# Side-chain replacements in an antibody Fv directed at a glutaredoxin family protein

The target was a glutaredoxin family protein: MVNAMASLTLYGRAWCHLCDDMRTALAPLLAEYGAQLEVIDIDADPSLEARYNDWVPVLVHEGVELCHYHLDEARVRAALAGHHATPPR

The starting Fv, numbered sequentially along each chain, was: VH: QVQLVQSGAEVKKPGSSVKVSCKASGGTYSIRNLGWVRQAPGQGLEWVGSVKSIRGAANYARKFQGRVTITADKSSNIAYMELTSLRFEDTAVYYCARYLFRMIITDDDILFIRFDVWGQGTTVTVSS VL: QSALTQPPSASGSPGQSVTISCTGTYNDIGRYGSVSWYQQHAGKVPKLMIFEVNKRASGVPDRFSGSKSGNTASLTVSGLQAEDEADYYCSSAAGSSFHIVFGGGTKLTVL

Predicted complex (target, then binder):
Amino acid sequence: MVNAMASLTLYGRAWCHLCDDMRTALAPLLAEYGAQLEVIDIDADPSLEARYNDWVPVLVHEGVELCHYHLDEARVRAALAGHHATPPR
Amino acid sequence: QVQLVQSGAEVKKPGSSVKVSCKASGGTYSIRNLGWVRQAPGQGLEWVGSVKSIRGAANYARKFQGRVTITADKSSNIAYMELTSLRFEDTAVYYCARYLFRMIITDDDILFIRFDVWGQGTTVTVSS
Amino acid sequence: QSALTQPPSASGSPGQSVTISCTGTYNDIGRYGSVSWYQQHAGKVPKLMIFEVNKRASGVPDRFSGSKSGNTASLTVSGLQAEDEADYYCSSAAGSSFHIVFGGGTKLTVL
Repeated sequence: MVNAMASLTLYGRAWCHLCDDMRTALAPLLAEYGAQLEVIDIDADPSLEARYNDWVPVLVHEGVELCHYHLDEARVRAALAGHHATPPR
Repeated sequence: QVQLVQSGAEVKKPGSSVKVSCKASGGTYSIRNLGWVRQAPGQGLEWVGSVKSIRGAANYARKFQGRVTITADKSSNIAYMELTSLRFEDTAVYYCARYLFRMIITDDDILFIRFDVWGQGTTVTVSS
Repeated sequence: QSALTQPPSASGSPGQSVTISCTGTYNDIGRYGSVSWYQQHAGKVPKLMIFEVNKRASGVPDRFSGSKSGNTASLTVSGLQAEDEADYYCSSAAGSSFHIVFGGGTKLTVL
């Protein structure tokens, strides 16, 4: 198989109930699509903190925000469904 | 640039309690990511616990479960570690430290964690 | 959770390389790859040197490097200098419960 695993990025932080809820809601979608999630602590980078402080959790795919605060399942499914490329040659 | 300033040294009797404070300054929400590590005289570093993990559960080392309570007050940016039923072996320097994390979630969770800012330490001496 | 095993001491002469090992279980080191290294000079607070096995913290010189093979992580200090004399601790996040474990420490002496 020639395409990389689909990857989502969750910008979050410790002690964040909404962040925990979004990760929990994502788990079955990640399993269904064989995708991975990278969780990034915005407090590790002042520029990320400045950008996302009031919006966490923010879910991003390929630089495009899919949702924040709460999971938008339809947007996530659309993003993950479009990721798989053509079969092996 | 986050700075962590801890409360002063304590001398306590066995069976009593101690409450150590750690004030964060120079950043927002840094008290969320505070952990506590102790070092007995001439010994290595030992994890005590944290307020919460990214998984939402209180994270106390099993050795301290039932004797330690770690809390934080976001409005003042002060975290607290309270250790009860003190024993002679609880004599140590108690550090607060900020942790930062990254996770990769697939079939298995991979957690990357580091303590990049440390308080000056609080010496707690338990003696009769 | 089990402690990580480090040699209690290591030594080298100025300019040499010294490697400090940190051995744990599969679940402490081999599986998760969450190893960090801390330097502590006598009477001082710990300082983060290496994280995520091989990433240097800000301001840490190139002569400090980290690696992992199986259940053993290693800190290598090349071009050894007098100020490298300190205690060195490895740490790992063990299991899904967010339990931090530290090694027992290695006293590095510069001869």

All structures and effects reported here came from computational prediction and may differ from how the proteins really bind.

## 1. VH Thr106Asp

The replacement VH Thr106Asp, in CDR-H3, was expected to make no appreciable difference to binding. Threonine had packed against Gln36 on a strand of the target, and aspartate kept that contact while adding a hydrogen bond. The bond may have merely repaid the cost of drawing a carboxylate away from water. The starting design remained the parent.

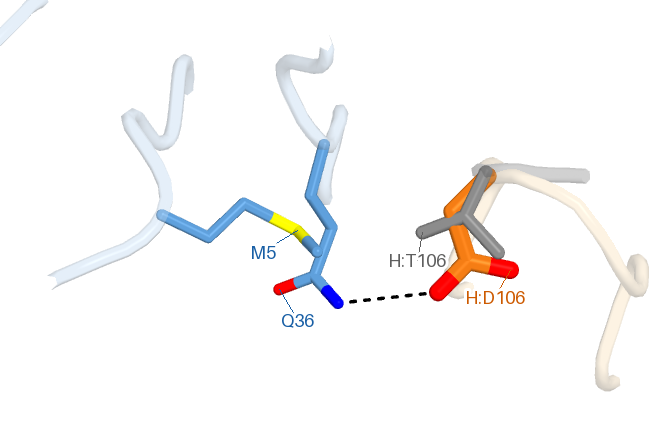
VH Thr106Asp is shown near target Met5 and Gln36, with the old side chain in gray, the new one in orange and target residues in blue. Each close-up shows one of several predicted models, with close polar atoms joined by dashes; some don't hold up in repeat predictions, and the text doesn't count them.

## 2. VH Ile105Pro

VH Ile105Pro was expected to hurt binding severely. In the parent, this CDR-H3 isoleucine both packed against target Leu37 and formed a main-chain hydrogen bond with it. Proline lay against target Leu37 and Val39, but the bond disappeared, as did the packing of the neighbouring VH Ile104 and Thr106. Because proline has no amide hydrogen and restricts the backbone, it probably disrupted the pairing of the loop with the target strand.

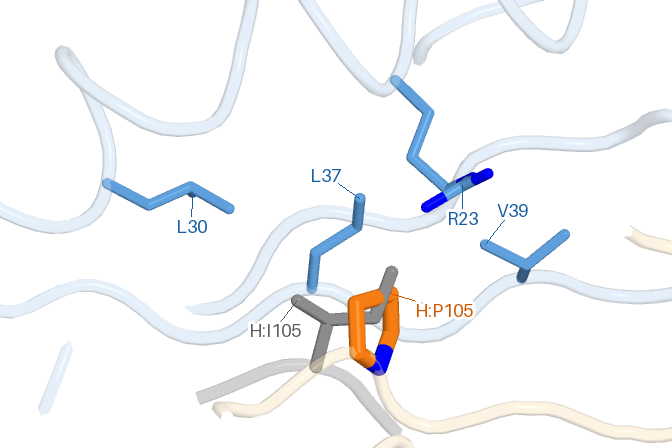
VH Ile105Pro is shown with target Arg23, Leu30, Leu37 and Val39.

## 3. VH Phe101Tyr + Ile104Phe

Together, the CDR-H3 replacements VH Phe101Tyr + Ile104Phe were expected to hurt a great deal. VH Phe101 had rested against target Arg13, Ala14 and Asp41, with a backbone hydrogen bond to the last. Tyrosine retained only the packing on Asp41, while phenylalanine at VH 104 met target Glu38 as isoleucine had. The added hydroxyl may have fitted poorly, although this variant could not separate the two effects.

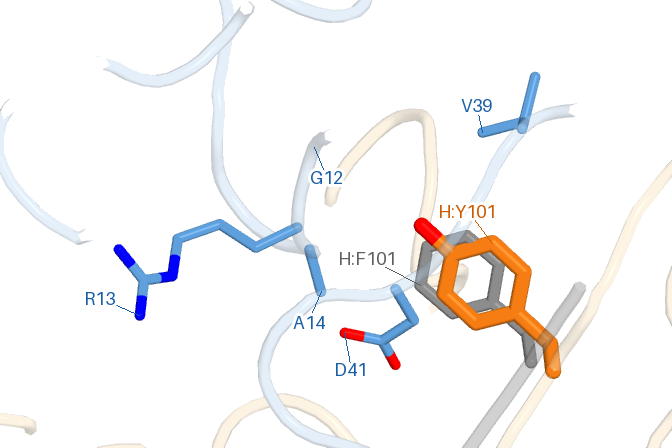
VH Phe101Tyr is shown among target Gly12, Arg13, Ala14, Val39 and Asp41.

## 4. VH Arg102Phe + Ile105Leu

A large loss of binding was expected from VH Arg102Phe + Ile105Leu. In the parent's CDR-H3, Arg102 formed a salt bridge with target Glu38, and Ile105 paired with target Leu37. The variant could not be placed reliably on the target, so its contacts were unknown. Phenylalanine cannot supply a salt bridge, but the leucine may also have contributed.

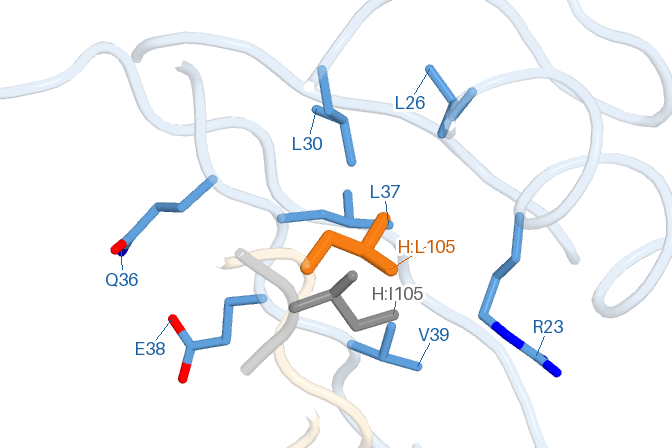
VH Ile105Leu is shown near target Gln36 to Val39, with the variant superimposed on the parent's pose.

## 5. VH Ile104Asp

On its own, VH Ile104Asp was expected to hurt badly, and no dependable binding orientation emerged. The parent's isoleucine had lain against target Glu38. Aspartate would remove that nonpolar surface and bring a negative charge close to the glutamate, and either effect could have unsettled the interface.

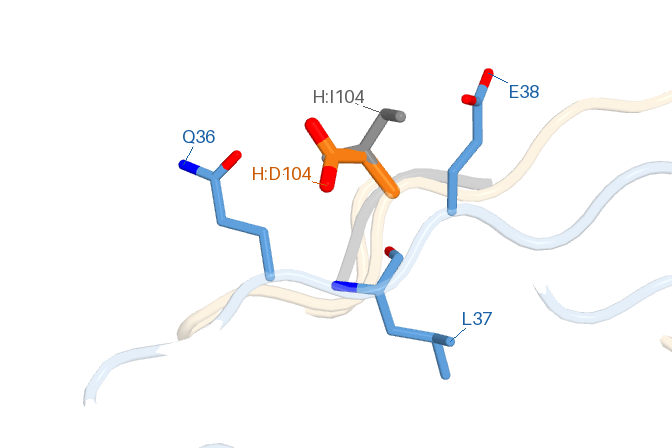
VH Ile104Asp is shown beside target Gln36, Leu37 and Glu38.

## 6. VH Lys52Arg + Arg102Ser

The pair VH Lys52Arg + Arg102Ser was also expected to hurt greatly. VH Lys52, in CDR-H2, had packed against Trp15 in a loop of the target, and the variant's position was too uncertain to show whether arginine did likewise. Serine at VH 102 is short and uncharged, so loss of the bridge to target Glu38 was a plausible cause, though not an isolated one.

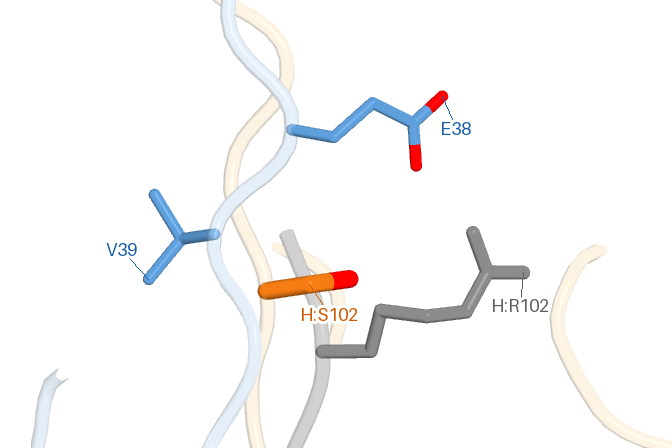
VH Arg102Ser is shown with target Glu38 and Val39.

## 7. VH Ser53Arg + Ile105Leu

VH Ser53Arg + Ile105Leu was expected to hurt binding. The CDR-H2 serine had only grazed target Trp15, and arginine found no persistent partner. Leucine at VH 105 preserved the main-chain bond and packing with target Leu37 and also reached Val39. These contacts did not explain the decline, which could not be assigned to either replacement.

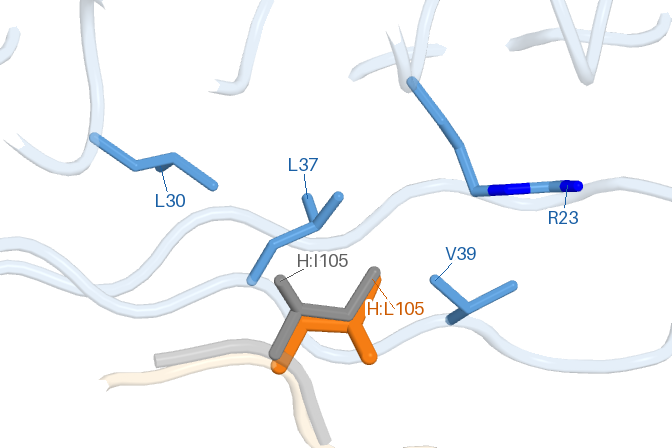
VH Ile105Leu is shown with target Arg23, Leu30, Leu37 and Val39.

## 8. VH Arg98Gly + Arg102Tyr

Combining VH Arg98Gly + Arg102Tyr was expected to hurt heavily, and the modelled complex was unreliable. In the parent, VH Arg98 had lightly touched target Asp43, while VH Arg102 bridged to target Glu38. The variant thus removed two positive charges from CDR-H3 opposite an acidic surface, and glycine may additionally have loosened the base of the loop.

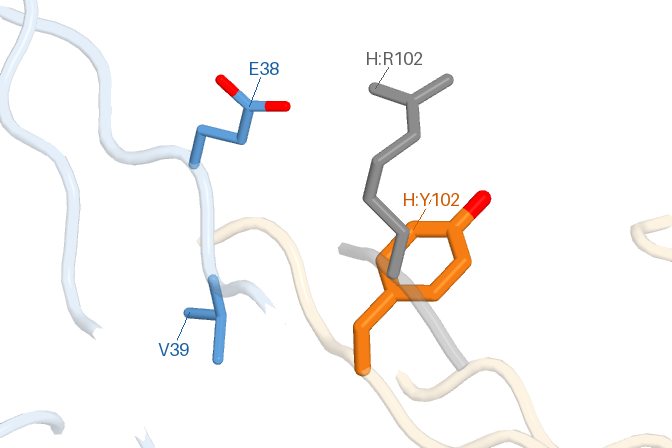
VH Arg102Tyr is shown next to target Glu38 and Val39.

## 9. VH Arg32Glu

The charge reversal VH Arg32Glu, in CDR-H1, was expected to hurt. The arginine had packed against target Arg13 and Trp15, despite sharing a positive charge with the former. Glutamate removed that repulsion but kept only the Trp15 contact, and the framework residue VH Ala72 lost its own contact with Trp15. Lost packing, or the acidic target residues Asp41 and Asp43 in this region, may have outweighed any relief.

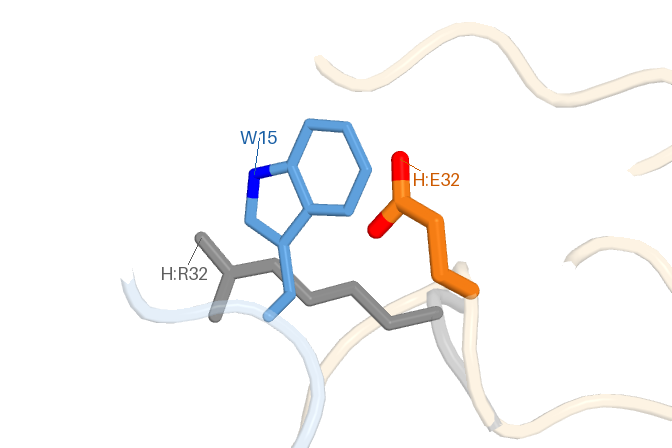
VH Arg32Glu is shown beside target Trp15, with the parent superimposed on the variant's pose.

## 10. VH Phe101Asp

With VH Phe101Asp, the expected effect was to hurt binding sharply, and no credible complex was obtained. The phenylalanine ring had covered target Arg13, Ala14 and Asp41. Aspartate could in principle attract the arginine, but it offers little packing surface and would probably be repelled by target Asp41.

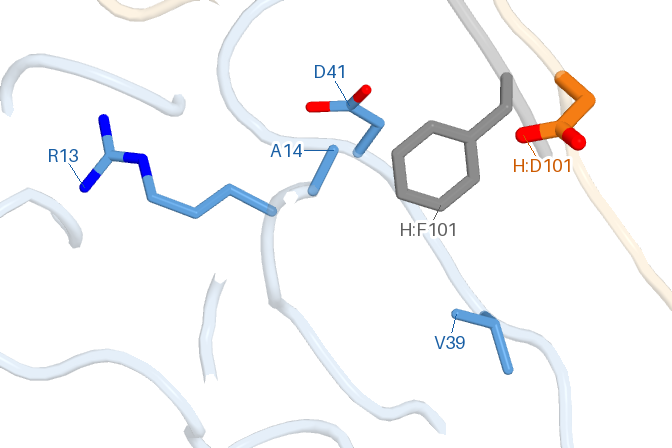
VH Phe101Asp is shown with target Arg13, Ala14, Val39 and Asp41.

## 11. VH Arg102Asn

VH Arg102Asn was expected to hurt substantially. The salt bridge and packing with target Glu38 gave way to glancing contacts with Glu38, Val39 and Ile40, and the adjacent VH Phe101 lost its contact with target Arg13. As a single replacement, it isolated the importance of this arginine, whose length and charge were probably both useful. It was also consistent with the losses in variants 4, 6 and 8.

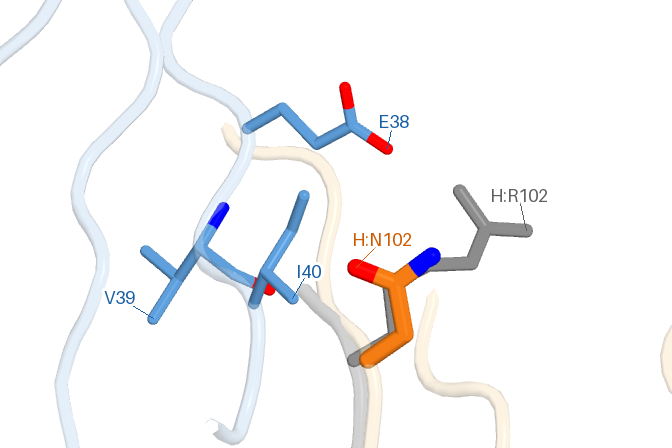
VH Arg102Asn is shown against target Glu38, Val39 and Ile40.

## 12. VH Leu100Val

Shortening a CDR-H3 side chain through VH Leu100Val was expected to help binding. Leucine had packed against target Asp43 and Ala44, whereas valine packed against Asp41 and Ala44. The neighbouring VH Phe101 gained a main-chain hydrogen bond with target Asp41, though it lost contact with Ala14. Valine favours an extended backbone and may have seated the loop better along the strand, but the same bond had appeared without benefit in variant 1. This variant became the parent.

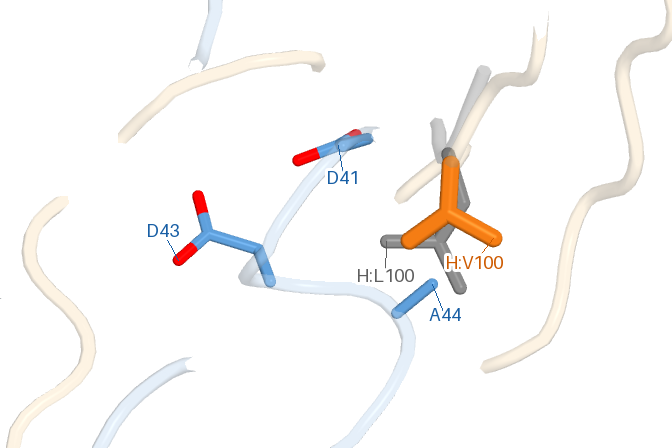
VH Leu100Val is shown with target Asp41, Asp43 and Ala44.

## 13. VH Ile104Phe

Added to the new parent, VH Ile104Phe was expected to hurt. Isoleucine here only brushed target Gln36 and Leu37, while phenylalanine packed against Glu38. Elsewhere, VH Phe101 regained target Ala14 and VH Tyr29 lost target Asp43. The contacts gave no clear reason for the decline, though the branched isoleucine may have been better at holding the loop extended.

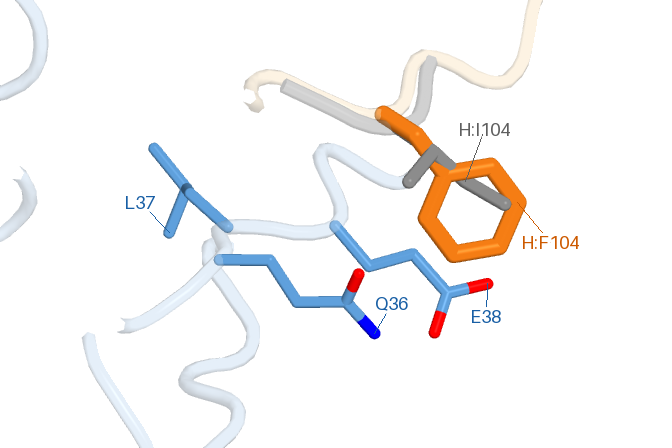
VH Ile104Phe is shown alongside target Gln36, Leu37 and Glu38.

## 14. VH Ser53Val + Ile54Ser

The adjacent CDR-H2 replacements VH Ser53Val + Ile54Ser were expected to help. Serine at VH 53 had no lasting target contact in the parent, whereas valine formed a main-chain hydrogen bond with target Trp15. At VH 54, isoleucine had skimmed target Arg23, and serine lightly touched both Asp20 and Arg23 on that helix. VH Phe101 also recovered its packing on target Ala14. Since the new bond involved only backbone atoms, the pair may have acted by repositioning the loop. Neither replacement could be credited alone, and both were carried forward.

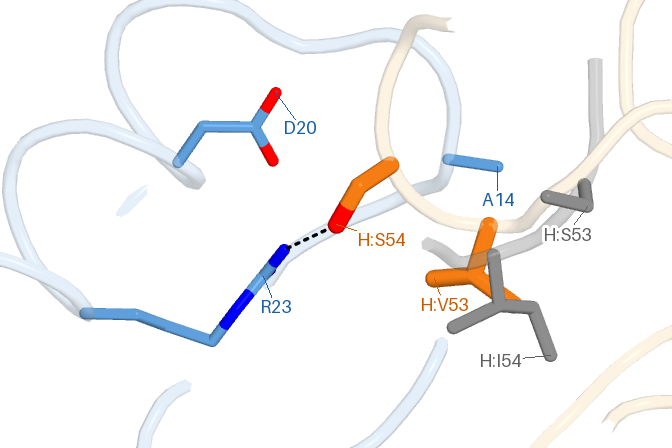
VH Ser53Val + Ile54Ser is shown with target Ala14, Asp20 and Arg23.

## 15. VH Ile104His

VH Ile104His was expected to hurt by a wide margin. In this parent, isoleucine packed against target Glu38, and histidine exchanged that contact for a hydrogen bond to target Gln36. Aspartate, phenylalanine and histidine had now all fared worse than isoleucine, suggesting that its aliphatic, β-branched shape mattered more than an added polar bond or ring.

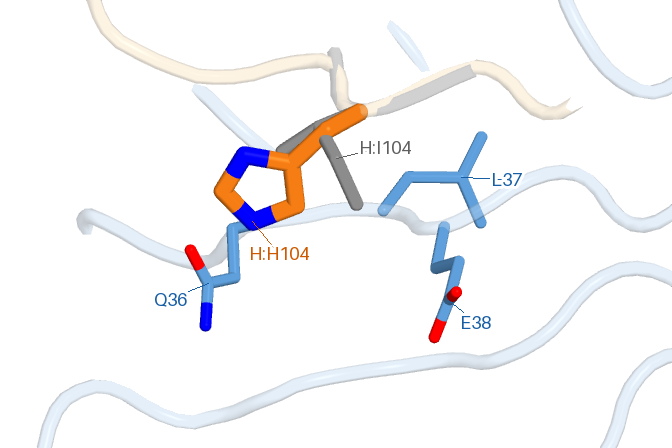
VH Ile104His is shown near target Gln36, Leu37 and Glu38.

## 16. VH Asn33Pro

In CDR-H1, VH Asn33Pro was expected to help binding. Asparagine had hydrogen-bonded to target Asp41, whereas proline packed against target Ala14 and Trp15. The neighbouring VH Arg32 left Trp15, formed a salt bridge with Asp41 and packed against Asp43, with which VH Val100 lost contact. VH Lys52 gained a backbone hydrogen bond to target Trp15. Proline therefore appeared to supply a nonpolar surface for the target loop while freeing Asp41 for a charged partner. The replacement was retained.

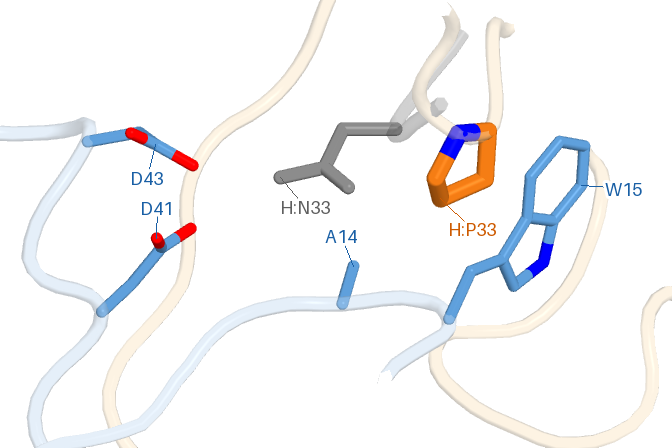
VH Asn33Pro is shown with target Ala14, Trp15, Asp41 and Asp43.

## The final design and the preferences of the target

The best design combined VH Asn33Pro + Ser53Val + Ile54Ser + Leu100Val with an unchanged VL. It was predicted to bind far better than the starting Fv, and its interface was modelled with confidence.

Its sequence was: VH: QVQLVQSGAEVKKPGSSVKVSCKASGGTYSIRPLGWVRQAPGQGLEWVGSVKVSRGAANYARKFQGRVTITADKSSNIAYMELTSLRFEDTAVYYCARYVFRMIITDDDILFIRFDVWGQGTTVTVSS VL: QSALTQPPSASGSPGQSVTISCTGTYNDIGRYGSVSWYQQHAGKVPKLMIFEVNKRASGVPDRFSGSKSGNTASLTVSGLQAEDEADYYCSSAAGSSFHIVFGGGTKLTVL

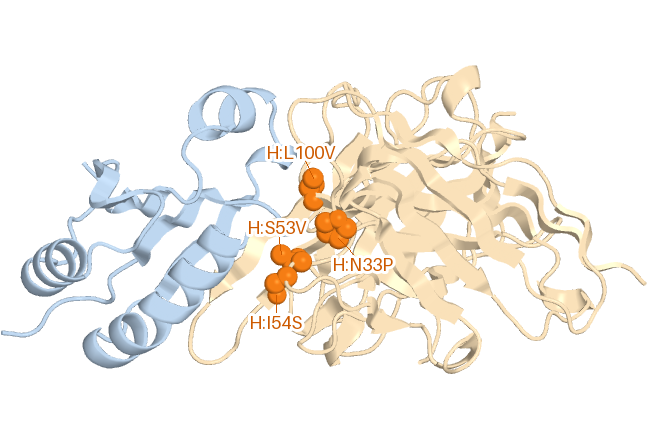
The final complex is shown with the target in pale blue, the binder in pale orange and the side chains that differ from the start as orange spheres.

The predictions favoured an extended CDR-H3 along the target strand, with main-chain bonds from VH Phe101, Met103 and Ile105 to target Asp41, Val39 and Leu37, respectively. The preferred side chains were a compact valine at VH 100, a nonpolar aromatic ring at 101, arginine at 102 opposite target Glu38, and isoleucine at 104 and 105. VH 106 accepted either threonine or aspartate.

Around target Ala14 and Trp15, the predictions favoured nonpolar packing, including proline at VH 33, and backbone bonds from CDR-H2, where Val53 and Ser54 were supported only as a pair. Target Asp41 and Asp43 suited a positive partner, and VH Arg32 bridged to both in the final model. The replacements to avoid, on these predictions, were acidic residues at VH 32, 101 or 104, rings at VH 104, loss of the arginine at VH 102, and proline at VH 105, where the backbone paired with the target strand.